Researcher: An arginine stands on one of the target's helices, with a glutamate a turn away. The target is a HIT domain-containing protein from Burkholderiales, and the binder is a nanobody, numbered sequentially rather than by an antibody scheme.

Target sequence: MHTETPASCPLCQPQDETLIWHDEQFRVIAVDDPAYPGFTRVIWNAHAAEMTDLPPAARAHLMQAVWTVEQALRDTLQPHKINLASLGNMVPHLHWHLIPRWQDDLHFPDPVWAAPKHDPARHVIWHDSRLKAIRARLPECHAHIRSALALR

Starting nanobody: EVQLVESGGGLVQAGGSLRLSCAASGRTDSINTIGWFRQAPGKERTFVARIYLKSGITYYADSVKGRFTISRDNAKNTVYLQMNSLKPEDTAIYYCAAEDKRSGALDYAYWGQGTQVTVSS

In silico complex, binder last:
């Protein structure tokens, strides 16, 4: 797969992002995935493919932002686990995925890109009062992320 | 295992102020948020304010923003609700409640007994 250039990179030229936070170096967006409420990305604004392409201070800065978002997700949503993944095979522009996981989510304990562990019809049971409470907390979760990043 | 005790309720004239306290005891290291809720006669219990104990970050219902302030004293395991510019509509039993970070269910596992706030016109 050809590595995208800044002009053709969807993260350099974003469309329809749900922005939680933006500053000069990075931004934080919500990922609209109904199966994974709270799915969040921290995106480095400049076009860089790998963490080690960044100067050491910038690496530390980006990872501090990732951990700040992770703590906010844990505090507000109380998932059983957070998955952190950089990946980037399709879009080689540095971004971190933060994925709240519950033991009864669609793929647990497998990665969200694996074959579903559970029948999608079981996801109806997942739509009980727990899922509704998680989704209702999302606006507060996003406000919490903004506050936590501002205090850093 | 966690006990919550409210205090500071009472009768106050409209425009006045009250400060509620919520003292937590027991296994307080298991809780990550304390919130205030209120219930007017014949109505459902509603959210008022929440504080995240580690960060100090706070959230408020729209009906109380700018008038109420939630704060904490972690050394005393106590959370406060400063209620200013009180209105008759604020009349309710006020409950403090705590989320247990071990549950994973976003529910309030621990509740206080409640304290009455009455705002006269």
């Amino acid at each position: 797969m050809h590595t995208e250039t800044p002009a053709s990179c969807p993260l350099c030229q974003p469309q329809d992002e749900t922005l939680i936070w933006h500053d000069e170096q990075f931004r934080v967006i919500a990922v609209d995935d109904p199966a994974y409420p709270g799915f969040t990305r921290v995106i480095w604004n400049a076009h860089a493919a790998e963490m080690t392409d960044l100067p050491p201070a910038a690496r530390a800065h980006l990872m501090q932002a990732v951990w700040t978002v992770e703590q906010a997700l844990r505090d507000t949503l109380q998932p059983h686990k957070i998955n952190l993944a950089s990946l980037g095979n399709m879009v080689p522009h540095l971004h971190w995925h933060l994925i709240p996981r519950w033991q009864d989510d669609l793929h647990f304990p497998d990665p969200v890109w694996a074959a579903p562990k559970h029948d999608p019809a079981r996801h109806v049971i997942w739509h009980d009062s727990r899922l509704k409470a998680i989704r209702a907390r999302l606006p507060e979760c996003h406000a919490h992320i903004r506050s936590a990043l501002a205090l850093r | 295992e966690v006990q919550l005790v409210e205090s500071g309720g009472g009768l106050v004239q409209a425009g006045g102020s009250l400060r509620l306290s919520c003292a937590a005891s027991g296994r307080t290291d298991s809780i990550n948020t304390i919130g205030w809720f209120r219930q007017a006669p014949g109505k459902e219990r509603t959210f008022v304010a929440r504080i995240y104990l580690k960060s100090g970050i706070t959230y408020y219902a729209d009906s109380v923003k700018g008038r109420f302030t939630i704060s904490r004293d972690n050394a005393k395991n106590t959370v406060y609700l400063q209620m200013n510019s009180l209105k008759p509509e604020d009349t309710a039993i006020y409950y403090c409640a705590a989320e247990d970070k071990r549950s994973g269910a976003l529910d309030y596992a621990y509740w206080g007994q409640g304290t009455q706030v009455t705002v006269s016109s």

How does the nanobody meet that arginine?

Modeller: All structures and binding effects here are computed predictions, not experimental findings. The arginine, target R137, forms a salt bridge with binder E99 and lies against binder L106, both in CDR3. CDR2 covers the nearby target residues E140 and H144.

Researcher: Binder S55, in CDR2, just grazes target H144. What does S55D do?

Modeller: It scores below the starting design and has no reliable pose. The new carboxylate may be repelled by target D75 nearby.

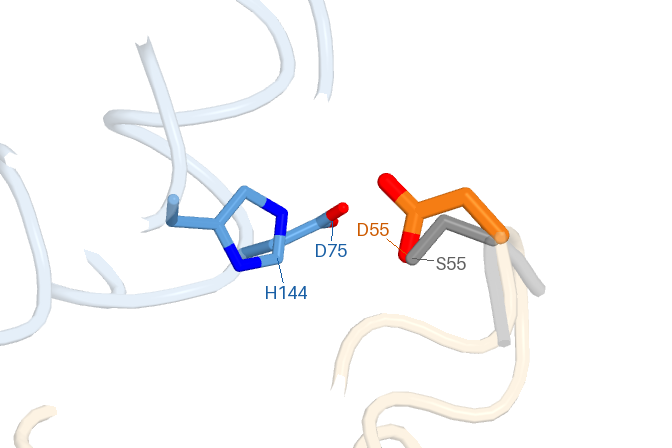
Binder S55D overlaid on the earlier pose near target D75 and H144, with the old side chain gray, the new one orange and target residues blue. These views use one predicted model apiece and draw its polar contacts as dashes; the text goes by what most predictions agree on, which may be fewer bonds.

Researcher: Binder Y59, also in CDR2, rests against target E140 and A143. What about Y59Q?

Modeller: That mutant comes out behind in the prediction, with no dependable placement. Glutamine is polar and flexible, and probably cannot replace the ring's flat packing surface.

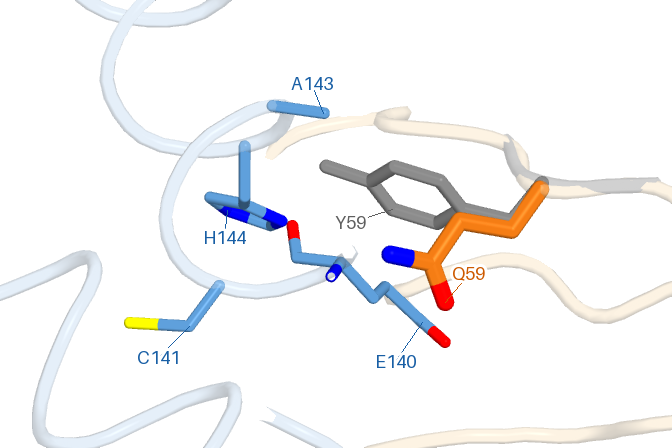
Binder Y59Q overlaid on the earlier pose beside target E140, A143 and H144.

Researcher: And Y59A, leaving a methyl where the ring meets E140 and A143?

Modeller: It is inferior by the score, and its pose is uncertain. Alanine is likely too short to cover that stretch of helix.

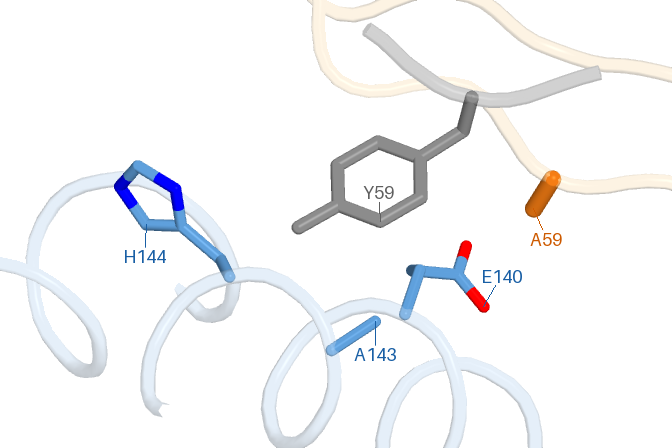
Binder Y59A with target E140, A143 and H144.

Researcher: Binder E99 hydrogen-bonds to target Q78 besides pairing with R137. How does E99Y fare?

Modeller: The mutation is predicted to be harmful, and no trustworthy pose emerges. Tyrosine cannot form the salt bridge, which may be the cost.

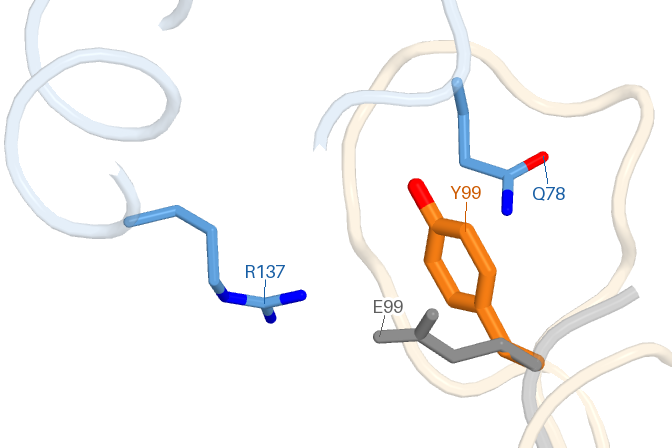
Binder E99Y with target Q78 and R137.

Researcher: Y59R puts a positive charge where the tyrosine touches target E140 and A143. What happens?

Modeller: It scores below the starting design, again without a settled pose. A possible charge pair with E140 does not appear to compensate for the ring.

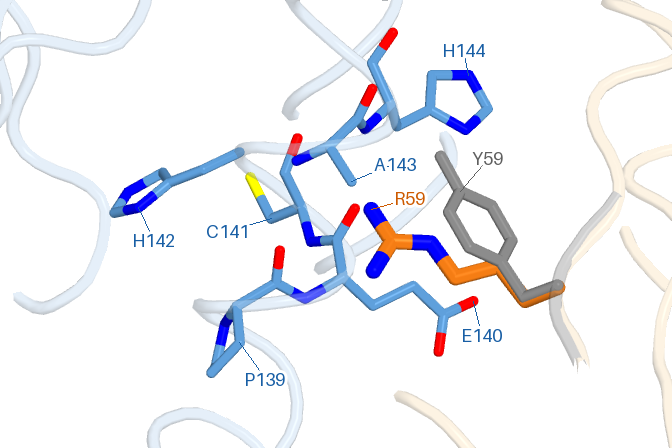
Binder Y59R overlaid on the earlier pose along target P139 to H144.

Researcher: What about S55N, at the serine that brushes target H144?

Modeller: It comes out about level and is not kept. N55 hydrogen-bonds to target D75 and H144. Binder N32 gains packing on Q78, R50 packs against R137, and K54 forms a salt bridge with D75. But binder I57 loses target A148 and L151, so gains and losses may cancel.

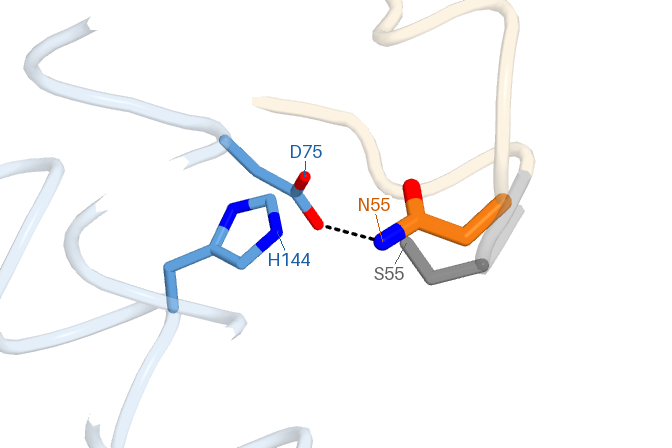
Binder S55N with target D75 and H144.

Researcher: Binder R50, in CDR2, forms a salt bridge with target E140 but sits near the like charge of R137. What does R50D give?

Modeller: A mutant that is inferior by the score and cannot be placed with confidence. Reversing the charge could suit R137, but it presumably turns attraction to E140 into repulsion.

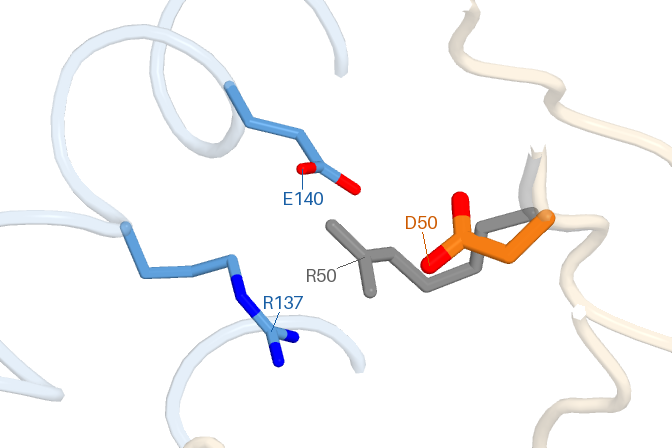
Binder R50D overlaid on the earlier pose near target R137 and E140.

Researcher: And Y59E, an acid in place of the ring on target E140 and A143?

Modeller: It also comes out behind, with no reliable pose. Proximity to E140 may hurt, but since small, neutral, positive and negative replacements all lose, the missing tyrosine is the simpler explanation.

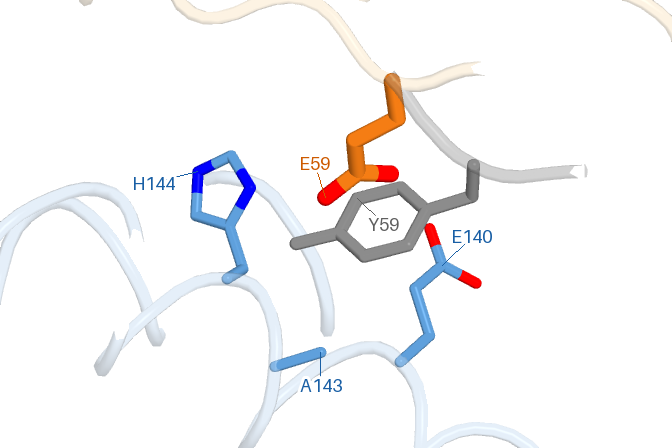
Binder Y59E with target E140, A143 and H144.

Researcher: Binder L106 lies against target L77, Q78, I134 and R137. How does L106F do?

Modeller: It scores above the starting design and becomes the best design so far. F106 packs against target A133, I134 and R137. The broader ring probably covers this largely nonpolar patch more fully, including the arginine's hydrocarbon stem.

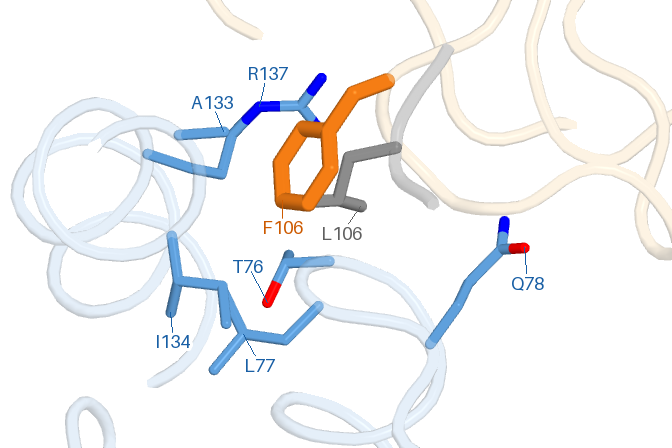
Binder L106F with target L77, Q78, A133, I134 and R137.

Researcher: Binder D100, in CDR3, makes only glancing contact with target Q78. What does adding D100Q do?

Modeller: It is predicted to be helpful and is carried forward with F106. Binder Q100 and R102 each gain a backbone hydrogen bond with Q78. Since these involve the main chain, the benefit may come from how the loop settles.

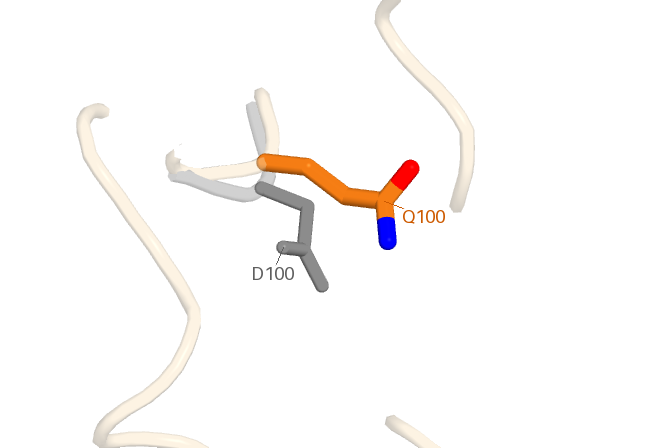
Binder D100Q, with no target residue close enough to be drawn.

Researcher: In that design, F106 touches target L77, A133, I134 and R137. What about F106T?

Modeller: It falls far behind the best design so far in the prediction. T106 keeps L77 and makes a backbone hydrogen bond with R137, but loses the other packing. The order of phenylalanine, leucine, then threonine suggests that nonpolar bulk matters here.

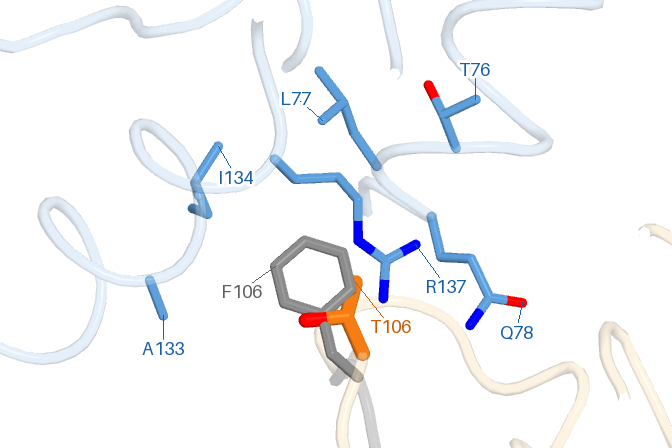
Binder F106T with target L77, Q78, A133, I134 and R137.

Researcher: Binder K54, in CDR2, skims target Q71, and binder S103, in CDR3, rests on target H80. How does K54R+S103A fare?

Modeller: It is far superior by the score, and both mutations are kept. R54 packs against Q71 and forms a salt bridge with target D75, while A103 stays on H80. Arginine's reach may help, as may a less polar residue against the histidine, but the two arrive together and neither can be credited alone.

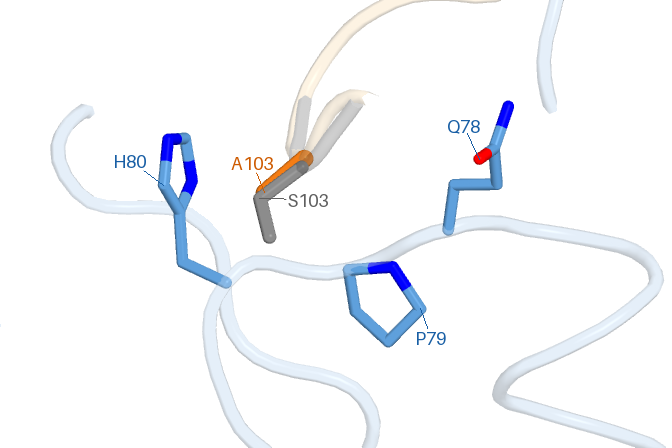
Binder S103A, one of the paired mutations, with target Q78, P79 and H80.

Researcher: Binder S55 now lightly touches target D75 and H144. What does S55D do in this design?

Modeller: This time it comes out ahead in the prediction and joins the best design so far. D55 hydrogen-bonds to H144, though it sits near the like charge of D75 and binder N32 loses its packing on Q78. Neighbouring R54 may offset the repulsion, or the accumulated mutations may hold the pose more firmly. The contacts alone do not settle why the result reverses.

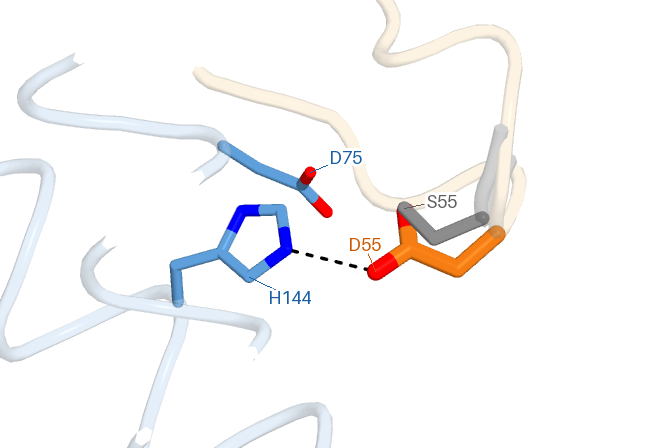
Binder S55D with target D75 and H144.

Researcher: Binder E99 pairs with target R137, and F106 covers L77, A133, I134 and R137. What about E99R+F106T?

Modeller: That mutant scores far below the best design so far and has no credible pose. R99 would bring a positive charge toward R137, but F106T is already very costly alone, so the share due to E99R is unclear.

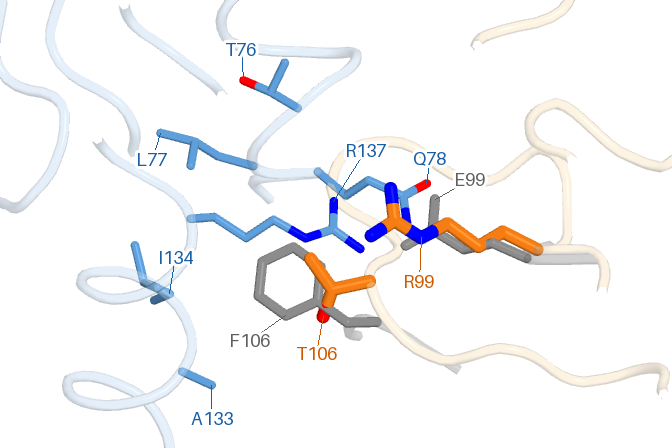
Binder E99R+F106T overlaid on the earlier pose near target L77, Q78, A133, I134 and R137.

Researcher: Binder R50 both packs against and pairs with target E140, still close to R137. What does R50E do?

Modeller: It is predicted to be very harmful, and the pose is unresolved. Acids of both lengths lose here, suggesting that pairing with E140 outweighs any repulsion from R137.

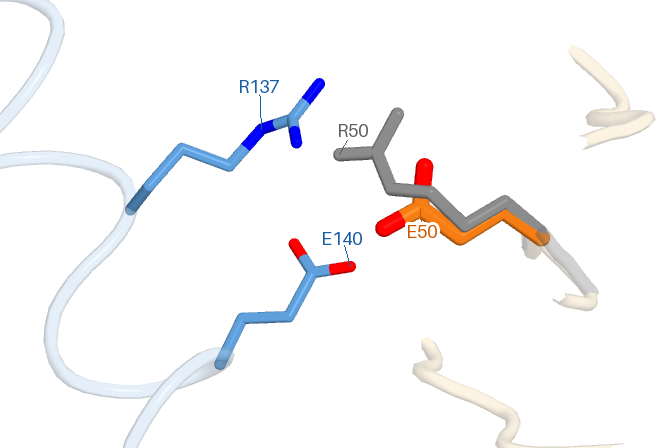
Binder R50E overlaid on the earlier pose near target R137 and E140.

Researcher: Which design is best overall?

Modeller: The one carrying K54R+S55D+D100Q+S103A+L106F. It scores far above the start, and its interface is predicted with confidence.

Final nanobody: EVQLVESGGGLVQAGGSLRLSCAASGRTDSINTIGWFRQAPGKERTFVARIYLRDGITYYADSVKGRFTISRDNAKNTVYLQMNSLKPEDTAIYYCAAEQKRAGAFDYAYWGQGTQVTVSS

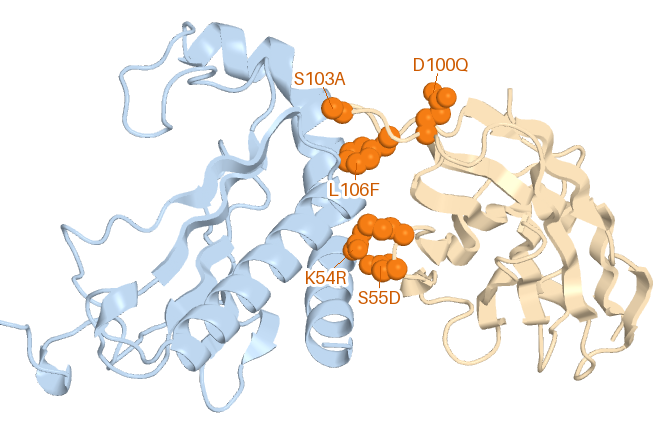
The final complex, with the target pale blue, the binder pale orange and side chains that differ from the start as orange spheres.

Researcher: What does this target want from a binder?

Modeller: The predictions favor a large nonpolar side chain at binder 106, against target L77, A133, I134 and R137, with phenylalanine the best of those tried. They favor complementary charges, with binder E99 facing R137 and binder R50 facing E140, and tyrosine at binder 59 resting on E140. Binder Y52 and I57 also pack around target H144, though neither is varied.

Binder Q100 is favored, with the CDR3 backbone hydrogen-bonding to target Q78. So is the combination of binder R54, by target D75, and A103, on H80. Aspartate at binder 55, facing H144, is favored only once the other mutations are present.

The predictions argue against an acid at binder 50, giving up the ring at 59 or the acid at 99, and a small polar residue at 106.